Minibinder design against 2-amino-4-hydroxy-6-hydroxymethyldihydropteridine pyrophosphokinase from a Crocinitomicaceae bacterium

Target sequence: MITKGAIGIGSNQGNRHALLTQATEMLRSIWDCPMRRSSIYETEAWGMAEGTPAFLNQVLLFEWEQMPRAEDLLDDLLHIELELGRIRRPSSNQGYQSRTIDLDLLFLGEHVQSSNRLELPHPRMTSRKFVLEPLNELCPDFIVQPWDQSVQELMNACSDEAPVRLYLSASQE

Starting binder sequence: MRYKVKLLIFDEDGNVEAYEMEMTEEELEELLKDLREGSVDYREYPLSKLSSGTMFSFLFQDEKGRPFMVFATPKELEQ

All structures and binding effects described here were computed, and only experiments could confirm them.

1. The first mutant combined K4R, R43K and Q61H, in binder strands 1, 3 and 4. The starting binder could not be placed reliably on the target, so the original residues had no assignable contacts. The mutant was predicted to impair binding and was discarded. It too lacked a reliable placement, leaving the effect unexplained.

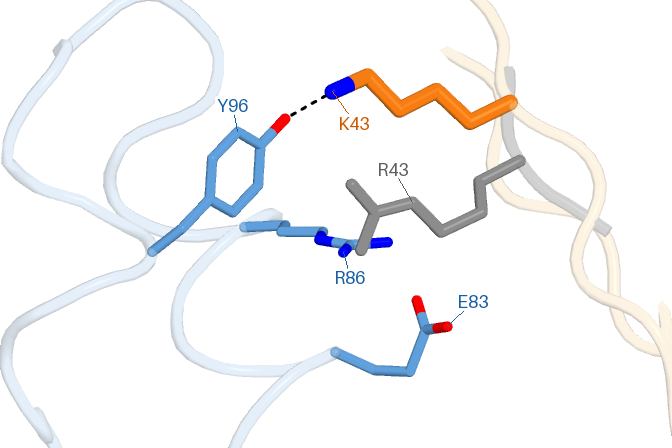
R43K near target Glu83, Arg86 and Tyr96, with the old side chain in gray, the new one in orange and target residues in blue. These views use one predicted model apiece and draw its polar contacts as dashes; some don't hold up in repeat predictions, and the text doesn't count them.

2. F10Y, A18V and Y45H changed strands 1, 2 and 3, again at positions without known partners. Predicted affinity decreased. The mutations added a hydroxyl, enlarged a small side chain and swapped a phenol for an imidazole, but the binding mode remained uncertain and none could be singled out.

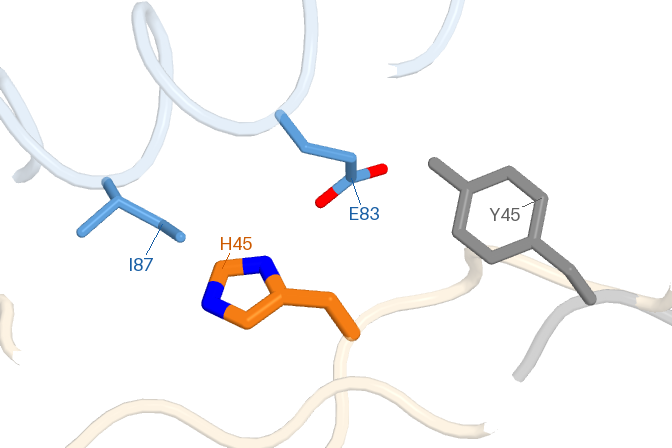
Y45H with target Glu83 and Ile87, the parent binder overlaid on the mutant's pose.

3. K4Y replaced a flexible, positive side chain in strand 1, with no established contact, by an aromatic one. Predicted affinity was essentially unchanged, and the parent sequence was retained. With neither binder convincingly docked, this said little about what position 4 would prefer in an interface.

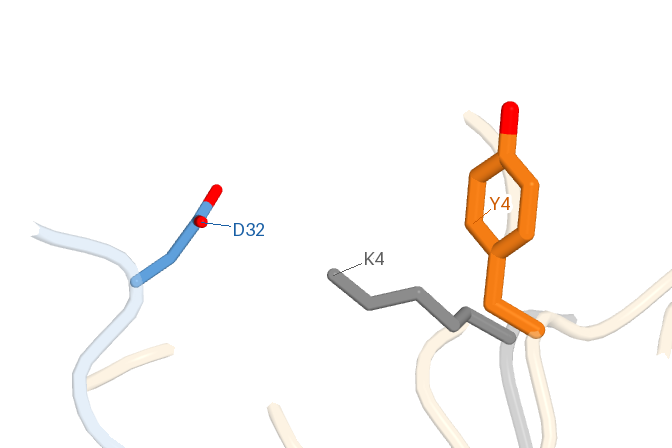
K4Y with target Asp32.

4. L8K put a charge in place of a strand 1 leucine whose partners were unknown. The mutation was expected to reduce affinity. No dependable complex emerged, although losing a hydrophobic side chain available for packing was one possible cause.

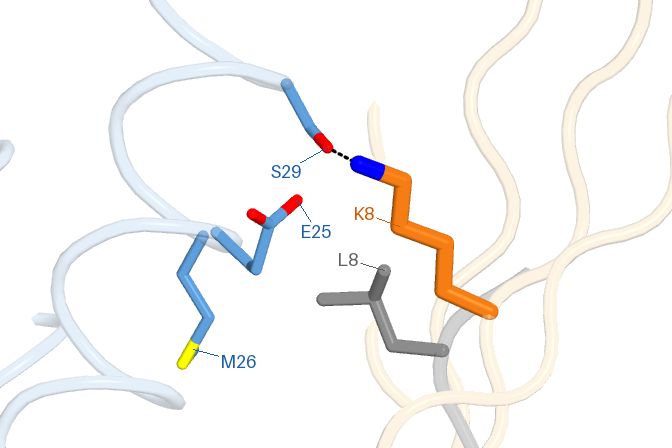
L8K with target Glu25, Met26 and Ser29.

5. K6E reversed the charge at another strand 1 position without assigned contacts. It was predicted to destabilize the complex. The binder's placement stayed too uncertain to blame repulsion from any particular target residue.

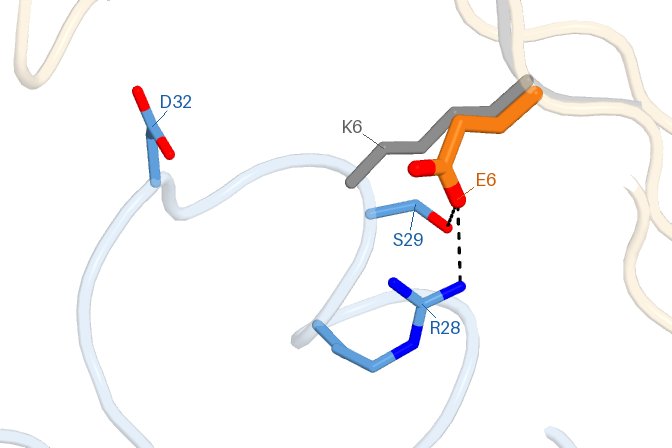
K6E with target Arg28, Ser29 and Asp32.

6. K6R in strand 1, S51G in a loop and M69F in strand 5 were made together, all at sites with undefined contacts. Predicted affinity fell. The mutant had no trustworthy orientation either, so the effects of a guanidinium group, a more flexible loop and a rigid ring could not be separated.

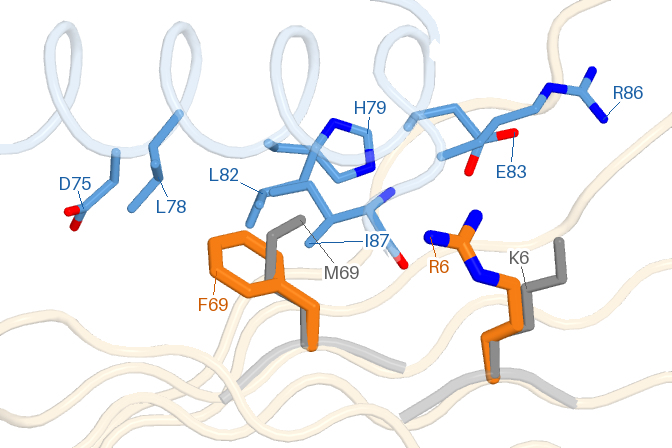
M69F and K6R with target residues including His79, Glu83 and Ile87, the parent binder overlaid on the mutant's pose.

7. F10I, D41E and F71Y altered strands 1, 3 and 5, where the parent's contacts were likewise unknown. The combination was predicted to impair binding. No well-defined interface appeared, and the result applied only to the three mutations as a set.

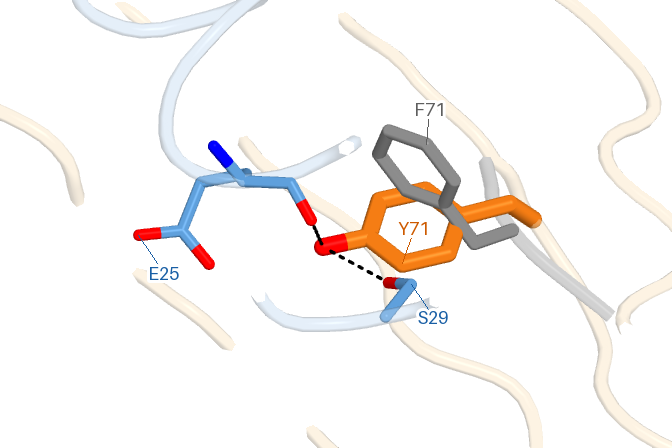
F71Y with target Glu25 and Ser29, the parent binder overlaid on the mutant's pose.

8. D13K, G14L and V16N rewrote a loop and the start of strand 2, a stretch with no established partners. This mutant was expected to reduce affinity, and its docking remained unresolved. Glycine often permits tight turns, so replacing it may have strained the binder, but that was not tested separately.

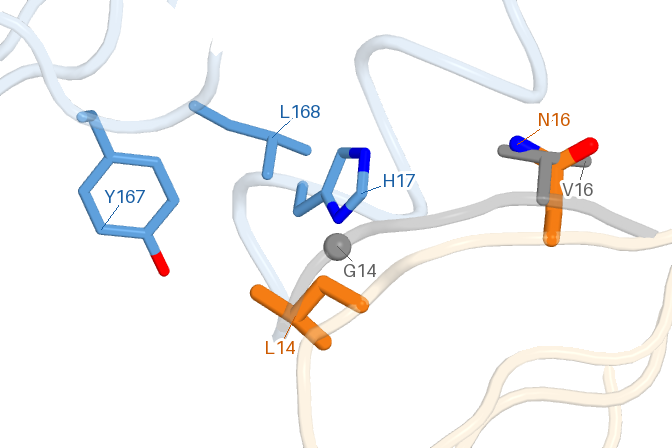
G14L and V16N with target His17, Tyr167 and Leu168, the parent binder overlaid on the mutant's pose.

9. Y45E exchanged a strand 3 tyrosine, with no assignable contact, for an acidic residue. Predicted affinity hardly moved, and no credible binding mode appeared. The starting binder remained the parent sequence.

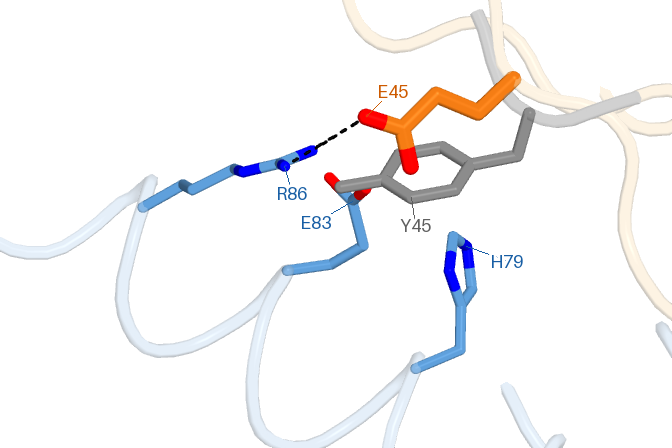
Y45E with target His79, Glu83 and Arg86.

10. V40I and S48R in strand 3 were combined with F71Y in strand 5. None of the old residues had known partners. Predicted affinity increased greatly, and this mutant became the parent sequence. The binder now had a defined position, with its sheet against target helices. Its Arg48 formed salt bridges with target Asp72 and Asp76 and a hydrogen bond to the Asp72 backbone. Binder Tyr71 lay against target Ser29 and Ile30, while Ile40 made no persistent contact. Charge pairing beside aromatic packing plausibly anchored the sheet, but no mutation was isolated, and F71Y had not been enough in mutant 7, where it had different companions.

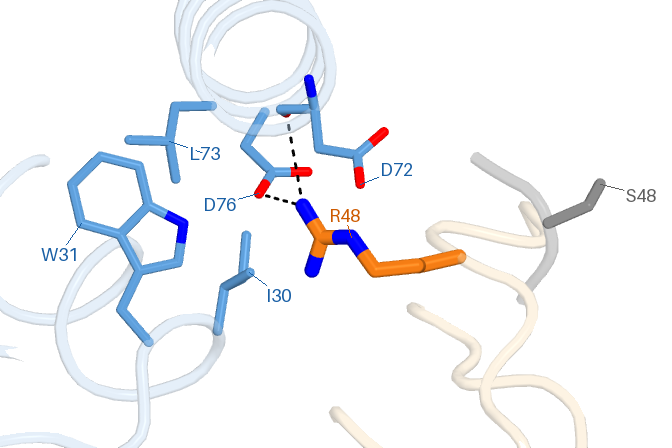
S48R with target Ile30, Trp31, Asp72, Leu73 and Asp76.

11. P67R replaced a strand 5 proline that rested against target Ile87. The mutation was predicted to improve binding and was carried into the parent sequence. Arg67 still touched Ile87 and made no salt bridge, but contacts shifted elsewhere. Binder Phe10 left target Ile87 and gained Met26, while binder Arg43 formed a salt bridge with target Glu83 and binder Leu59 packed against that same glutamate. Two hydrogen bonds were lost, from binder Arg48 to the target Asp72 backbone and from binder Ser57 to target His79. Proline lacks a backbone NH and fits poorly in strands, so its removal may have let the sheet settle more favorably.

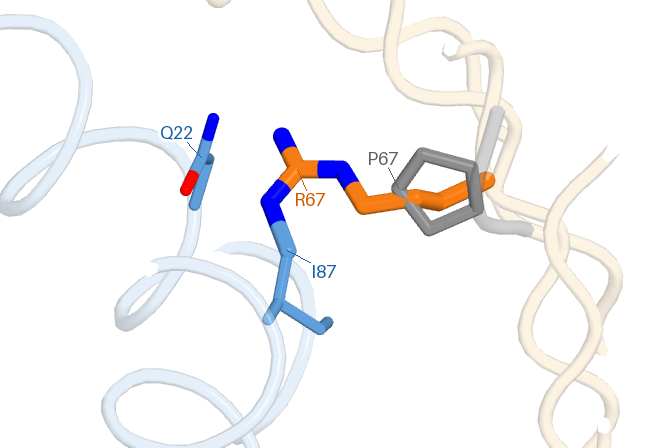
P67R with target Gln22 and Ile87.

12. D41E, S51M and G53R came next. Binder Asp41 had formed a salt bridge with target Arg86, whereas Ser51 in a loop and Gly53 in strand 4 had no lasting contacts. The mutant was predicted to destabilize the complex severely. Glu41 paired with target Arg88 instead, Met51 lay against target Trp64, Gln66 and Pro68, and Arg53 grazed target Ile30, Trp31 and Asp32. Binder Lys6 gained a hydrogen bond to the target Ser29 backbone, but binder Leu47 lost its packing on target Ile30. The longer side chains may have shifted the binder off its original seat.

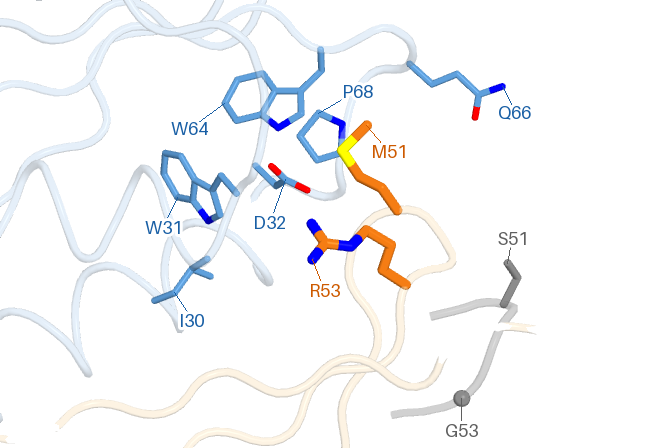
S51M and G53R with target Ile30, Trp31, Asp32, Trp64, Gln66 and Pro68, the parent binder overlaid on the mutant's pose.

13. F10I, now made alone, removed the strand 1 ring that lay against target Gln22 and Met26. Predicted affinity decreased sharply, and the binder could no longer be placed with confidence. The shorter, branched isoleucine probably could not cover the same helix surface, suggesting that hydrophobicity alone was insufficient here.

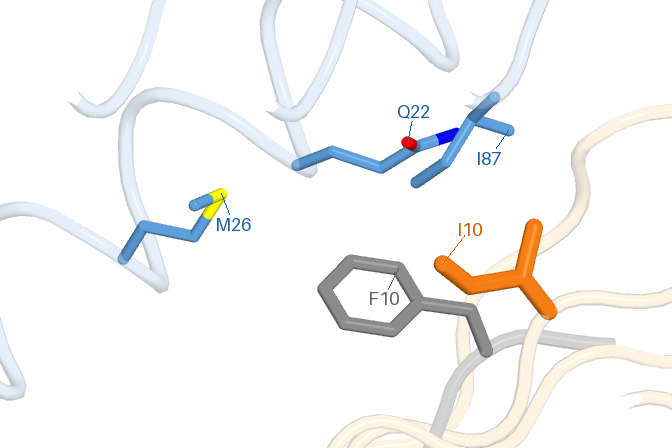
F10I with target Gln22, Met26 and Ile87.

14. This mutant joined K6R, F10I and G53R. In the parent, Lys6 touched target Ser29, Phe10 touched target Gln22 and Met26, and Gly53 had no regular partner. The set was expected to reduce affinity greatly. Arg6 gained a salt bridge with target Glu25 and a hydrogen bond to Ser29, but sat near the like-charged target Arg28. Arg53 bonded to the target Ile30 backbone and paired with Asp32. Ile10 reached only Gln22, binder Leu47 lost target Ile30, and binder Arg48 lost its salt bridge with target Asp76. The new polar contacts apparently could not offset these losses, and the effect of K6R itself remained unknown.

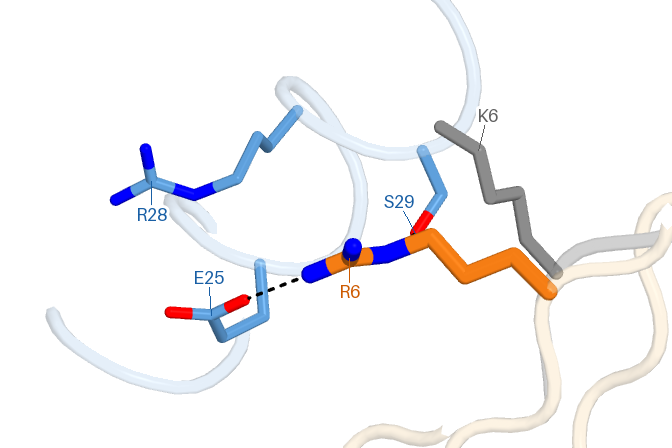
K6R with target Glu25, Arg28 and Ser29.

15. Q61K added a positive charge at a strand 4 position with no sustained target contact. It was predicted to impair binding strongly. Lys61 only brushed target Pro90, and binder Leu59 lost its contact with target Glu83. These small changes did not fully explain so large an effect.

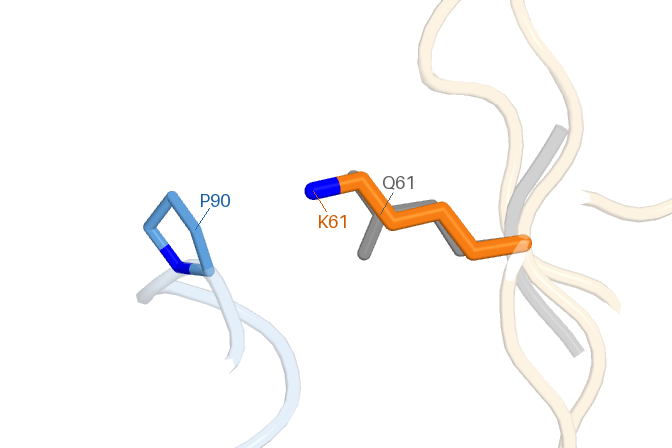
Q61K with target Pro90.

16. G53R on its own placed a long, charged side chain where the parent's glycine made no steady contact. Predicted affinity dropped steeply. Arg53 hydrogen-bonded to the target Ile30 backbone, and binder Phe10 regained target Ile87, but the Leu47 packing on target Ile30 and the Arg48 salt bridge with target Asp76 disappeared. All three mutants containing Arg53 lost that Leu47 contact, suggesting that the added bulk displaced this edge of the sheet.

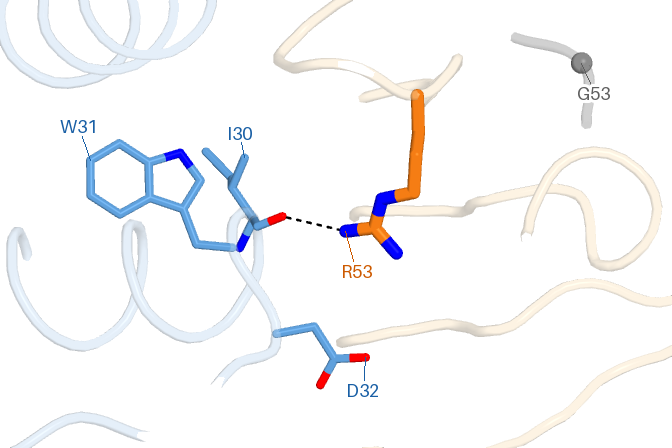
G53R with target Ile30, Trp31 and Asp32, the parent binder overlaid on the mutant's pose.

17. R43Y replaced the strand 3 arginine that formed a salt bridge with target Glu83 and lay against target Arg86, despite their like charges. The mutation was predicted to destabilize the complex. Tyr43 kept the packing on Arg86 but could not form the salt bridge. The two hydrogen bonds lost in mutant 11 returned, while binder Leu59 lost target Glu83 and binder Met69 lost target Met26. Pairing with Glu83 seemed to be worth more than relief from the nearby positive charge.

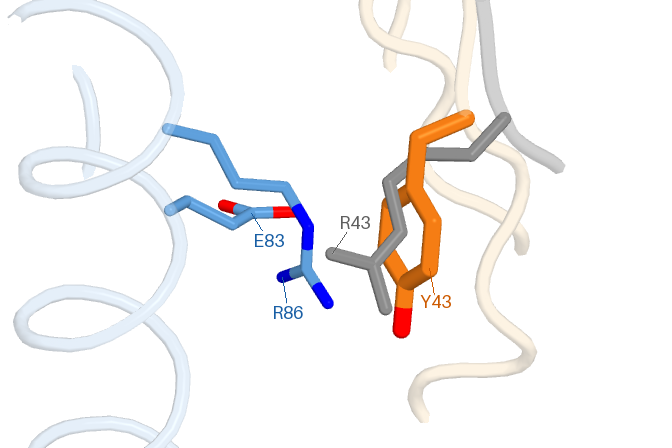
R43Y with target Glu83 and Arg86.

18. L50V shortened a strand 3 residue that had no persistent contact with the target. It was expected to reduce affinity substantially. Val50 made no such contact either, so the interface offered no explanation. Leucine may have supported the binder's own packing.

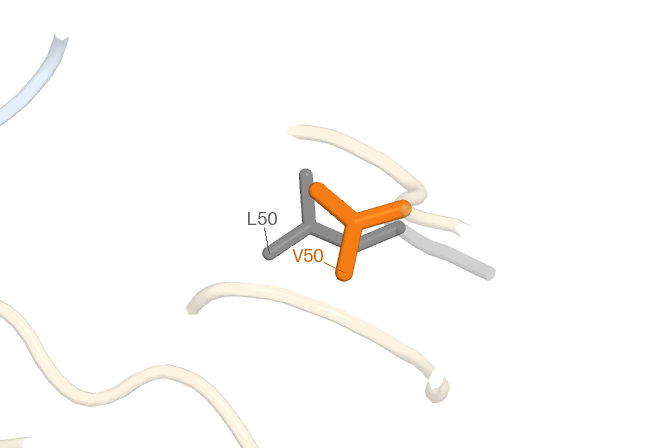
L50V, with no target residue close enough to be drawn.

The best design overall was mutant 11, which carried V40I, S48R, P67R and F71Y. Its predicted binding was far better than that of the starting binder, and its interface was modelled with confidence.

Final binder sequence: MRYKVKLLIFDEDGNVEAYEMEMTEEELEELLKDLREGSIDYREYPLRKLSSGTMFSFLFQDEKGRRFMVYATPKELEQ

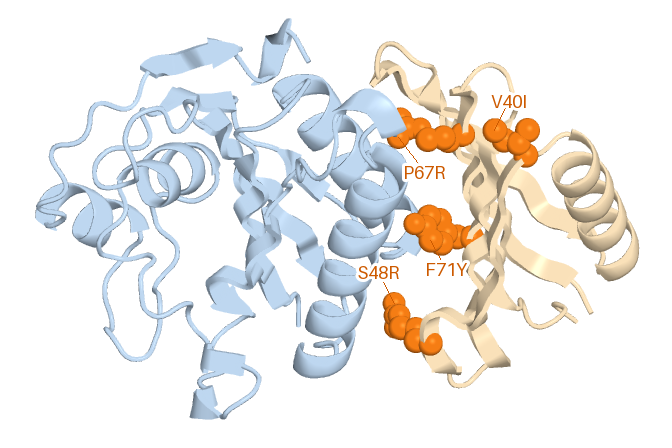
The final complex, with the target in pale blue, the binder in pale orange and the side chains that differ from the start as orange spheres.

The predictions favored a sheet presenting large hydrophobic and aromatic side chains to the target's helices. Binder Phe10 covered target Gln22 and Met26, where its ring was strongly preferred to isoleucine. Binder Leu8, Met69 and Tyr71 also met target Met26, while Leu47, Met55 and Tyr71 gathered around target Ile30. Binder Tyr45 and Tyr71 both packed against and hydrogen-bonded to target His79, a dual role suited to tyrosine. Most of these preferences were inferred from the final model rather than from single mutations.

Around this core, the models favored complementary charges: binder Arg48 with target Asp76, Arg43 with Glu83, Lys4 with Asp32, and Asp41 with Arg86. At binder position 67, beside target Ile87, arginine was preferred to proline. The predictions argued against arginine at binder position 53, tyrosine at 43, lysine at 61 and valine at 50, and more generally against gaining peripheral contacts at the expense of the packing on target Met26 and Ile30.